# Nanobody mutations against the RelE toxin

The nanobody covered a surface of RelE, a bacterial addiction module toxin, where the N-terminal strand lies alongside helices. The strand offered exposed backbone and hydrophobic side chains, while the helices mixed greasy patches with charged residues.

RelE sequence: MAFILILKPGAKKELDKLEYTDRIKAQIVLEIILEDPFSGKKLTGELPNQYSMRTWPFRIVYEIRKQQLIILILRIRHRKDAYR

Starting nanobody (VHH): EVQLVESGGGLVQAGGSLRLSCAASGSSFRTSEVRWYRQAPGKQRELVASINSIGSIKYVDSVKGRFTISRDNAENTLYLQMNSLKPEDTAVYYCWDQRWFFPDGNYWGQGTQVTVSS

Backbone model:
Amino acid sequence: MAFILILKPGAKKELDKLEYTDRIKAQIVLEIILEDPFSGKKLTGELPNQYSMRTWPFRIVYEIRKQQLIILILRIRHRKDAYR
Amino acid sequence: EVQLVESGGGLVQAGGSLRLSCAASGSSFRTSEVRWYRQAPGKQRELVASINSIGSIKYVDSVKGRFTISRDNAENTLYLQMNSLKPEDTAVYYCWDQRWFFPDGNYWGQGTQVTVSS
């Protein structure tokens, strides 16, 4: 069972704004999410099926649509911007 | 923009072999995850094999030991060596590429037909 990862337009813009070395780091985290999406922290009190993965210096928030085998990347935040 | 073009499909007798190729355009192929999918008539498209940017490989159980996925980062090409082919391997085979820094993030090829006769 293999998921497809899609970045929402906002998350894509956040990724594109990163300096090159940080974009490569973010890509590594995205690849981890793609290969093991349930390893992230499930978020509570929010919309269902949302997860967060924190890997210095990023927090990535994503939704798992299990029936469609889709991982939807909602936000990519540098640690400084994580509360936005 | 990323374009993916599959080739190497065709008609082959059961027990035979085929080698599929997927030529990929665009920068950063080396850092992508790439996959082969297949779709038989009347069925949903299914994963066959994957290889990620660091060389980690996965296969669906029905092809293990018979199919081999590989990539050539210098040539921007993904391969699928298919041995011991069975009629149930008959499908359109698709190349898929997760290209992280491009507008759509992931891309599909047009597909190549593989037909295995008994």
């Amino acid at each position: 069972m293999a998921f497809i990862l899609i970045l929402k337009p906002g998350a894509k813009k956040e990724l594109d704004k990163l300096e090159y070395t940080d974009r490569i780091k973010a890509q590594i985290v995205l690849e981890i999410i793609l290969e093991d999406p349930f390893s992230g922290k499930k978020l509570t009190g929010e919309l269902p099926n949302q997860y967060s993965m924190r890997t210095w210096p990023f927090r990535i928030v994503y939704e798992i649509r299990k029936q469609q085998l889709i991982i939807l990347i909602l936000r990519i935040r540098h640690r400084k911007d994580a509360y936005r | 923009e990323v374009q993916l073009v599959e080739s190497g499909g065709g008609l082959v007798q059961a027990g035979g072999s085929l080698r599929l190729s997927c030529a990929a355009s665009g920068s950063s192929f080396r850092t992508s995850e790439v996959r082969w999918y297949r779709q038989a008539p009347g069925k949903q498209r299914e994963l066959v094999a994957s290889i990620n940017s660091i060389g980690s490989i996965k296969y669906v159980d029905s092809v293990k030991g018979r199919f081999t996925i590989s990539r050539d980062n210098a040539e921007n090409t993904l391969y699928l060596q298919m041995n011991s082919l069975k009629p149930e391997d008959t499908a359109v085979y698709y190349c898929w590429d997760q290209r992280w820094f491009f507008p759509d993030g992931n891309y599909w090829g047009q597909g190549t037909q593989v037909t295995v006769s008994s």

All structures here were modeled, so every effect on binding is a prediction rather than a measurement. Residues are numbered sequentially along each chain, not by an antibody scheme. Each design was built on, and compared with, the best design so far.

## R35P+F102V+N106D

R35P+F102V+N106D was expected to reduce affinity. Binder R35 (CDR1) and N106 (CDR3) had hydrogen-bonded to the target backbone at F3 and L5, while binder F102 only grazed target K12. The variant had no reliable pose. Proline and aspartate side chains cannot donate such bonds, a possible cause, though no mutation was tested alone.

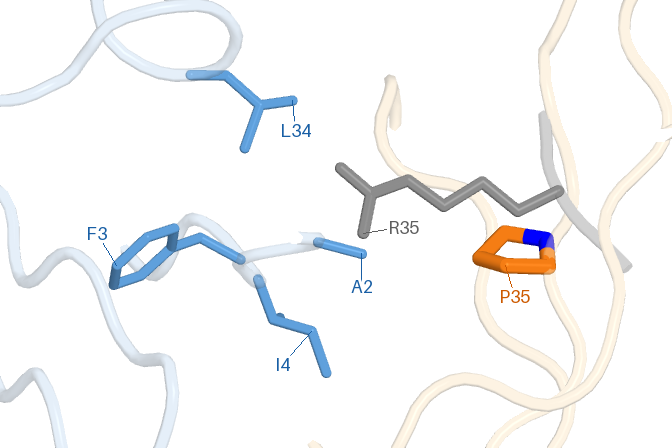
R35P near target A2, F3, I4 and L34, with the old side chain in gray, the new one in orange and target residues in blue. Each close-up shows one of several predicted models, with close polar atoms joined by dashes; only those that persist from model to model count as bonds in the text.

## R35M+Q98W+P103A

R35M+Q98W+P103A gave a poorer predicted binder, with no dependable placement on RelE. Methionine gave up the arginine's ability to bond to the target F3 backbone. In CDR3, Q98 had lightly touched target L5 and L34, and P103 target K12. The lost donor, the bulky tryptophan or a looser loop could each have contributed.

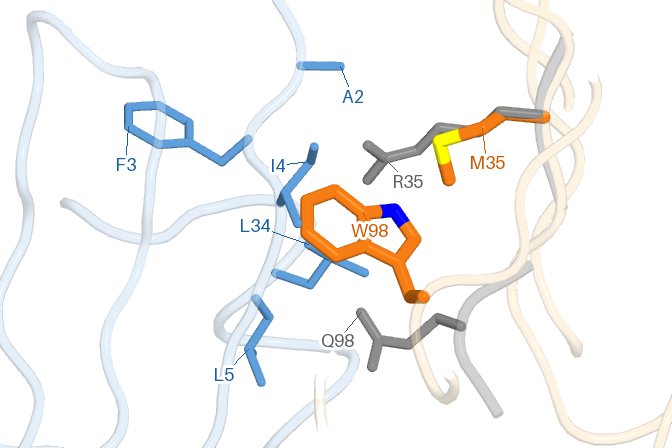
Q98W and R35M, laid onto the earlier pose, near target F3, I4, L5 and L34.

## F101L

F101L was expected to reduce affinity. The CDR3 phenylalanine had rested against target L15, R23, I24 and Q27, and with leucine the binding mode became uncertain. A broad, flat ring probably covered this helical surface better than a smaller, branched side chain.

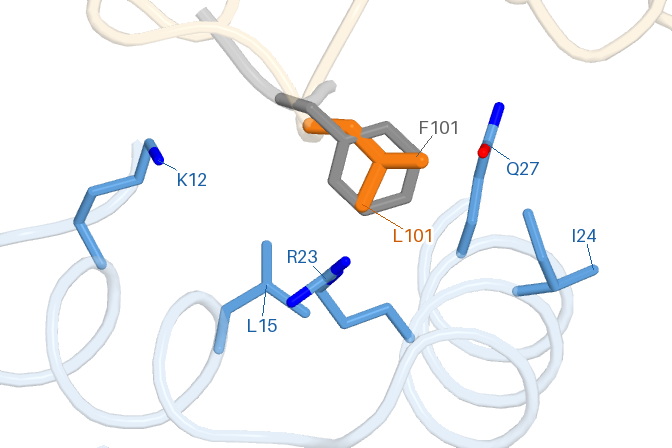
F101L beside target L15, R23, I24 and Q27.

## T31L+E33I+S53E

With T31L+E33I+S53E, the nanobody was a poorer predicted binder and could not be placed reliably. Binder T31 had made a backbone hydrogen bond to target Q27, and binder E33 lay against target L34, near the acidic E31 and E35. Binder S53 (CDR2) had hydrogen-bonded to target E31. A glutamate there may have been repelled, although the three effects could not be separated.

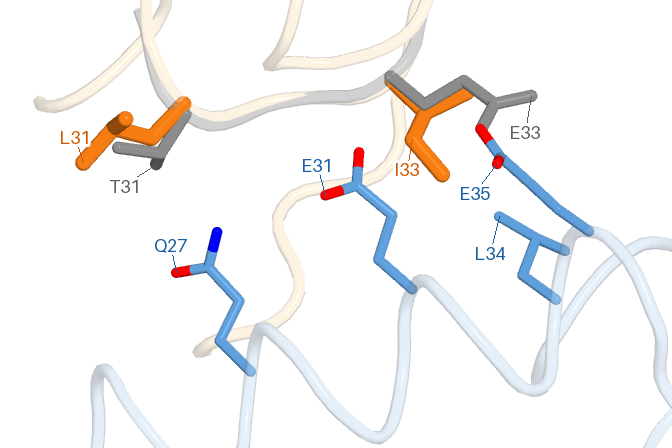
T31L and E33I, laid onto the earlier pose, near target Q27, E31, L34 and E35.

## W100F

W100F was expected to enhance affinity and became the best design so far. The CDR3 phenylalanine kept tryptophan's contacts with target L5, Q27, L30 and E31, but no longer reached L34. Binder E33 was no longer close to the like-charged target E31, while binder S53 lost its backbone bond to that residue. The smaller ring may have fitted more easily between strand and helix.

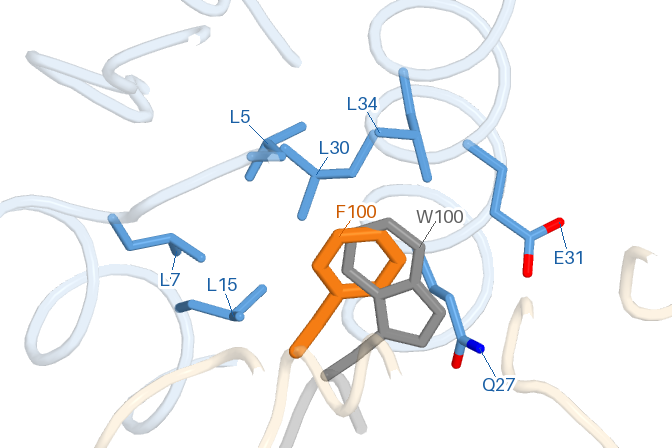
W100F among target L5, Q27, L30, E31 and L34.

## N52D

N52D made a far poorer predicted binder, with no trustworthy pose. In the W100F design, this CDR2 asparagine only brushed target E35. Aspartate is almost the same shape, so its negative charge beside an acidic stretch of helix was the likely problem.

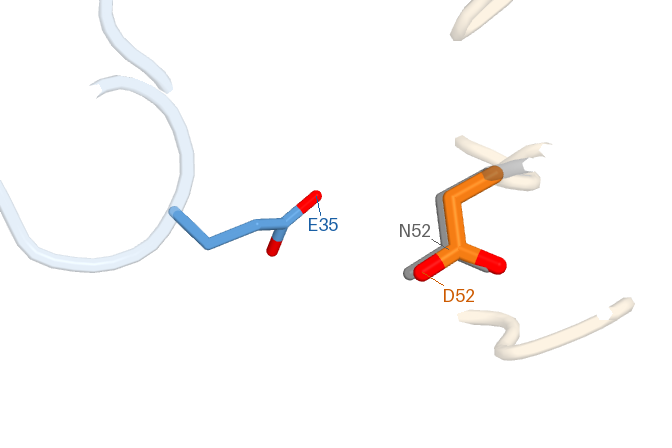
N52D, laid onto the earlier pose, next to target E35.

## F102P

F102P produced a better predicted binder and was carried forward. The phenylalanine had scarcely reached target K12, whereas proline sat against target R23 and may have stiffened CDR3 in a useful shape.

Elsewhere, binder N52 gained contact with target E31, and binder E33 moved against E35 and back near E31. Binder T31 lost its bond to target Q27, and F101 its contact with target L15.

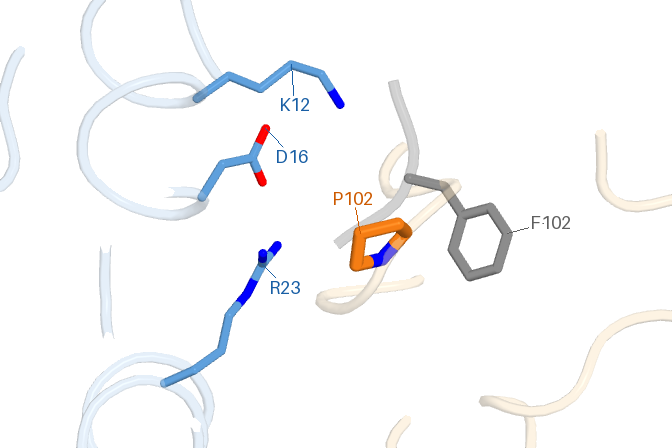
F102P near target K12, D16 and R23.

## R35K+N52E+D104Y

A large reduction in affinity was expected from R35K+N52E+D104Y, which left the complex poorly defined. Binder R35 had bonded to the target F3 backbone, N52 to target E35, and D104 (CDR3) had formed salt bridges with target K12 and R23. All three were disturbed at once. As with N52D, an acid facing target E31 and E35 was a plausible contributor.

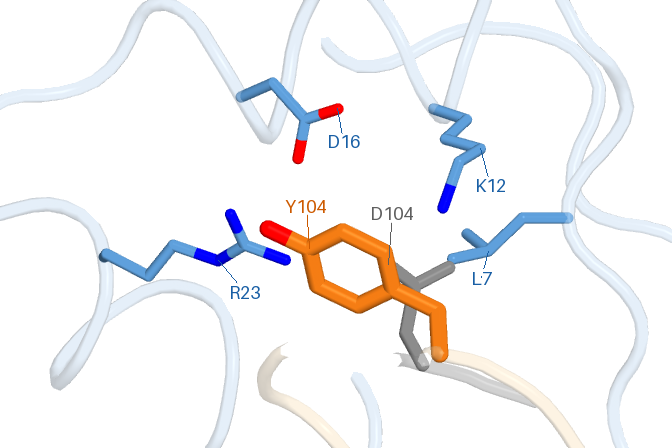
D104Y, laid onto the earlier pose, near target L7, K12, D16 and R23.

## W96V

W96V was expected to reduce affinity sharply. This CDR3 tryptophan had leaned on I4 of the target strand, and no convincing pose emerged with valine. The much shorter side chain probably could not reach I4, a contact this particular design seemed to depend on.

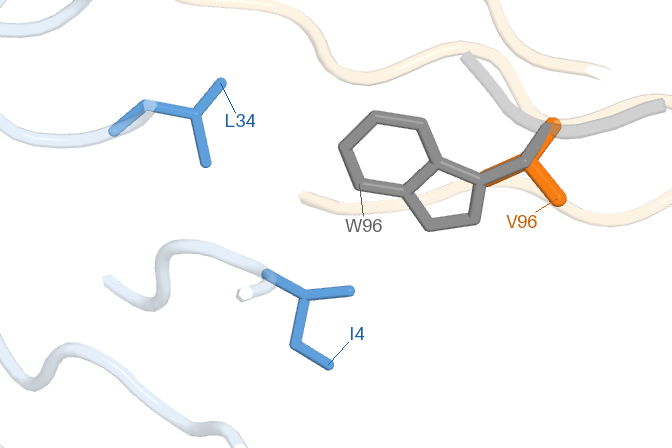
W96V, laid onto the earlier pose, near target I4 and L34.

## D104I

D104I left predicted affinity about unchanged and was not kept. The aspartate had touched target L7 and paired with K12 and R23, but also lay near the like-charged D16. Isoleucine traded those charge interactions for hydrophobic contact with target L7 and L15. Binder K58 gained a salt bridge to target E35 as N52 lost its hydrogen bond there. Gains and losses apparently balanced.

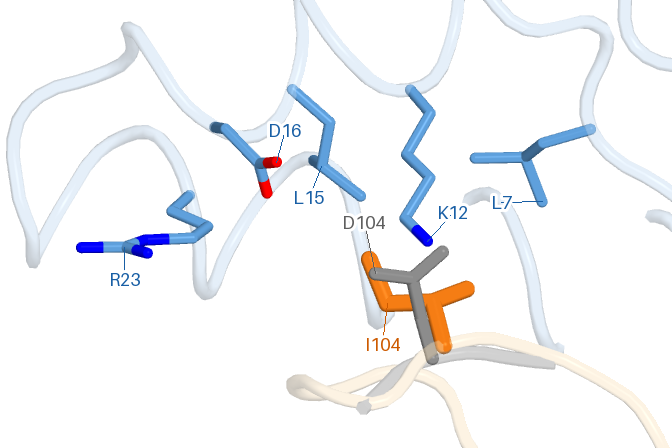
D104I among target L7, K12, L15, D16 and R23.

## E33L+D104I

E33L+D104I was a better predicted binder, and both mutations were kept. Leucine at binder position 33 only skimmed target E31 and L34, but removed a negative charge from beside target E31 and E35. Binder I104 nestled against target L7, K12, L15 and D16. Binder T31 regained its bond to target Q27, N52 switched its bond from E35 to E31, and K58 paired with E35.

Because D104I alone had been neutral, E33L made the difference in this pairing, probably by relieving repulsion. The earlier E33I had come with S53E, which put a new acid by the same patch.

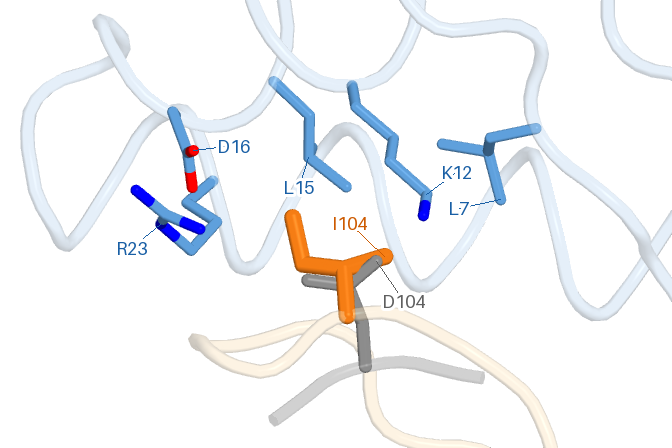
D104I, in the E33L+D104I design, among target L7, K12, L15, D16 and R23.

## Q98Y+F100Q

Q98Y+F100Q was expected to reduce affinity greatly, and its position on RelE was unresolved. Binder Q98 had made only glancing contact with target L5 and L7, while F100 had pressed against target L5, Q27, L30 and E31. A polar glutamine probably suited that leucine-lined site badly, though crowding by the new tyrosine was also possible.

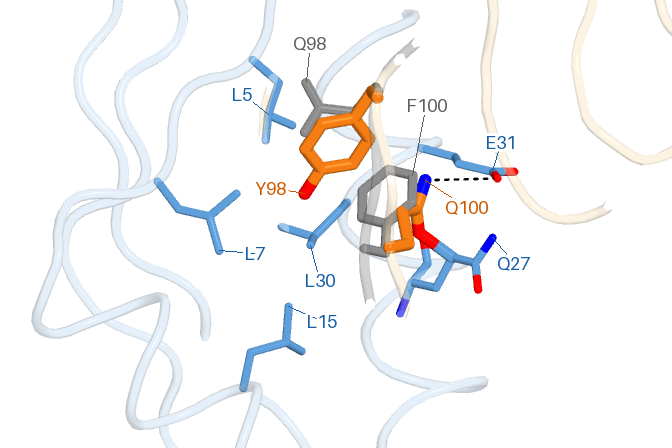
F100Q and Q98Y near target L5, L7, L15, Q27, L30 and E31.

## F101L, revisited

On the current background, F101L yielded a poorer predicted binder. Phenylalanine had spanned target Y20, R23 and I24, while leucine kept only R23. The shrunken footprint supported the idea that this site needed the breadth of a ring.

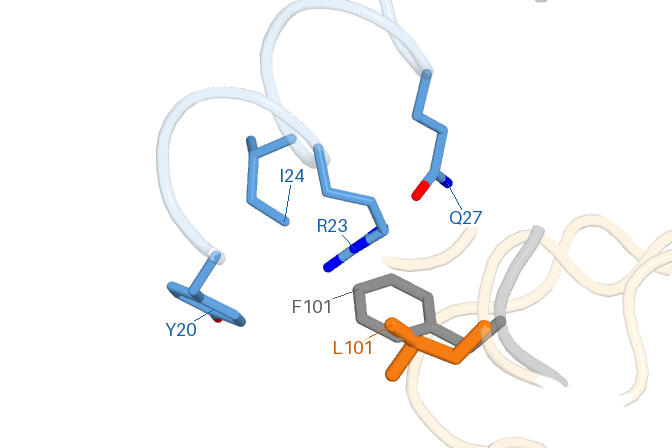
F101L beside target Y20, R23, I24 and Q27.

## P103G

P103G gave a much poorer predicted binder that lacked a credible pose. Binder P103 had no consistent contact with RelE, so lost contacts did not explain the result. Glycine is far more flexible than proline and may have loosened the CDR3 turn that presented F100, F101 and I104.

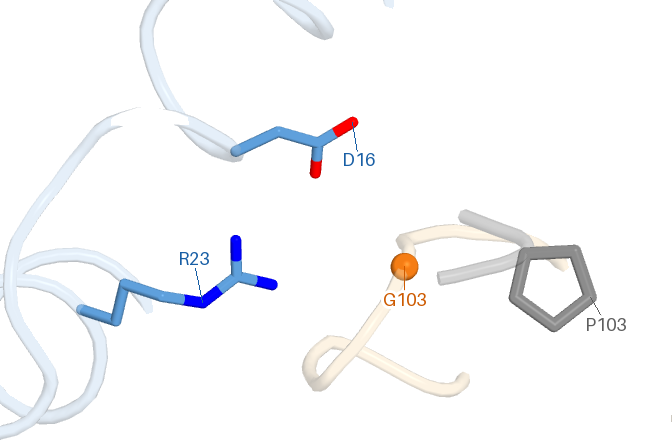
P103G near target D16 and R23.

## W96V, revisited

This time W96V made a roughly equivalent predicted binder, and tryptophan was retained. Valine lost the contact with target I4, and the bonds from binder N52 to target E31 and from N106 to the L5 backbone also disappeared. In exchange, framework Y37 met target A2 and bonded to the F3 backbone, while binder R35 reached target L34. With E33L+D104I in place, the interface seemed able to compensate for the missing ring.

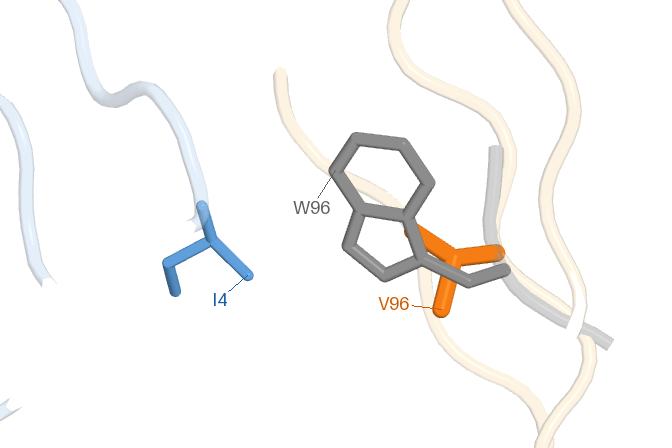
W96V next to target I4.

## N52T+F100D+I104N

Affinity was expected to fall steeply with N52T+F100D+I104N, for which no reliable complex was obtained. Binder N52 had bonded to target E31, F100 had covered target L5 and L30, and I104 target L7 and L15. Polar side chains at both hydrophobic sites, including an acid near target E31, were a likely cause, but individual effects were unknown.

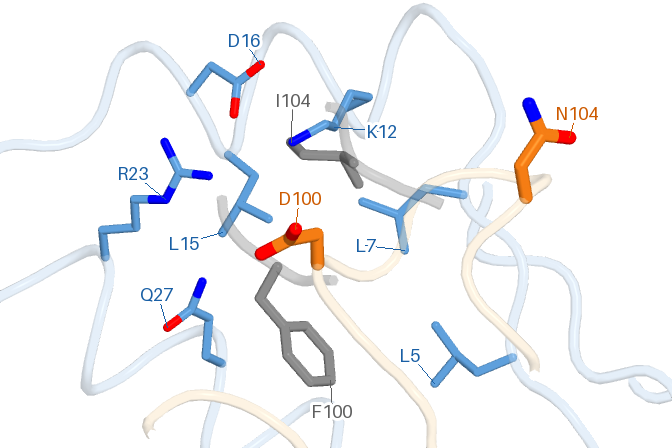
F100D and I104N near target L5, L7, K12, L15, D16, R23 and Q27.

## F101I+I104V

F101I+I104V was a poorer predicted binder. Binder I101 still touched target Y20 and R23 but lost I24, and V104 kept target L7, K12 and L15 but lost D16. Both side chains stayed hydrophobic and covered less surface, so either could have contributed.

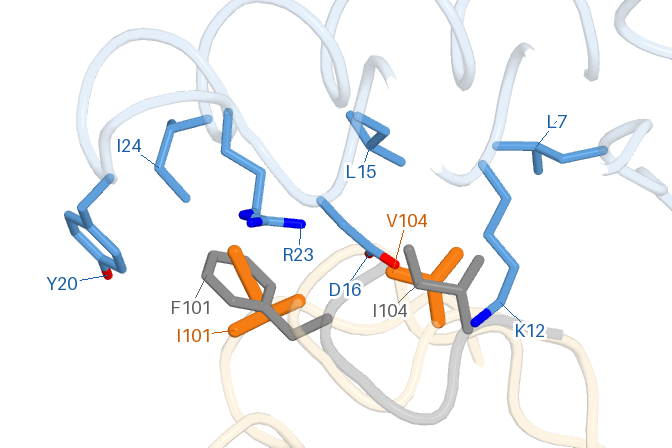
I104V and F101I near target L7, K12, L15, D16, Y20, R23 and I24.

## T31I+S53H+Q98I

T31I+S53H+Q98I was expected to enhance affinity and was adopted. Binder I31 kept the backbone bond to target Q27. Where binder S53 had just grazed Q27, histidine lay against it and hydrogen-bonded to both Q27 and E31. Binder I98 turned a marginal contact with target L5 into hydrophobic packing.

Binder Y37 also engaged target A2 and the F3 backbone, and R35 reached target L34, while binder L47 left A2 and N106 lost its bond to L5. The new contacts at positions 53 and 98 were plausible sources of the gain, but neither was isolated.

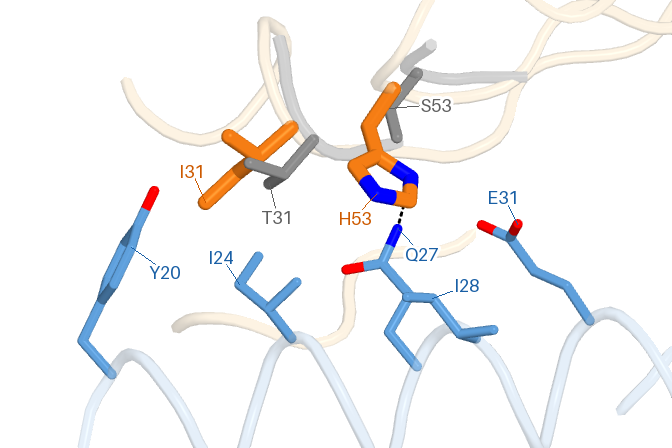
S53H and T31I near target Y20, I24, Q27, I28 and E31.

## What the predictions favor against RelE

The best design overall carried T31I+E33L+S53H+Q98I+W100F+F102P+D104I. It was a far better predicted binder than the starting nanobody, with a confidently modeled interface.

Final nanobody: EVQLVESGGGLVQAGGSLRLSCAASGSSFRISLVRWYRQAPGKQRELVASINHIGSIKYVDSVKGRFTISRDNAENTLYLQMNSLKPEDTAVYYCWDIRFFPPIGNYWGQGTQVTVSS

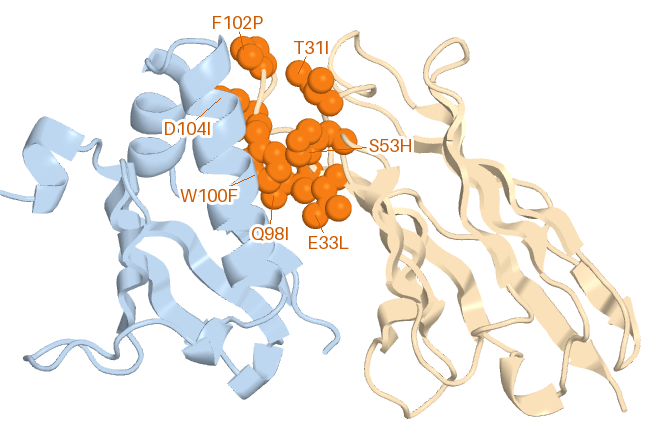
The final complex, with RelE in pale blue, the nanobody in pale orange and the side chains that differ from the start as orange spheres.

The predictions favored a hydrophobic CDR3 with phenylalanines at 100, against target L15, Q27 and L30, and at 101, across target Y20, R23 and I24. Prolines at 102 and 103 appeared to hold that loop in shape. Isoleucine was accommodated at 104, over target L15, and at 98, against target L5.

Along the target strand, the preferred design offered backbone hydrogen bonds from R35, Y37 and R45, and covered target I4 with W96 and other aromatic residues. The need for W96 depended on the background. Facing target Q27, E31 and E35, it used a neutral L33, hydrogen-bonding N52 and H53, and a positive K58.

The predictions argued against acids facing that acidic patch, smaller aliphatic residues at 101 and glycine at 103. Polar residues at 100, bulky aromatics at 98 and replacements of R35 also appeared only in poorer predicted binders, though always alongside other mutations.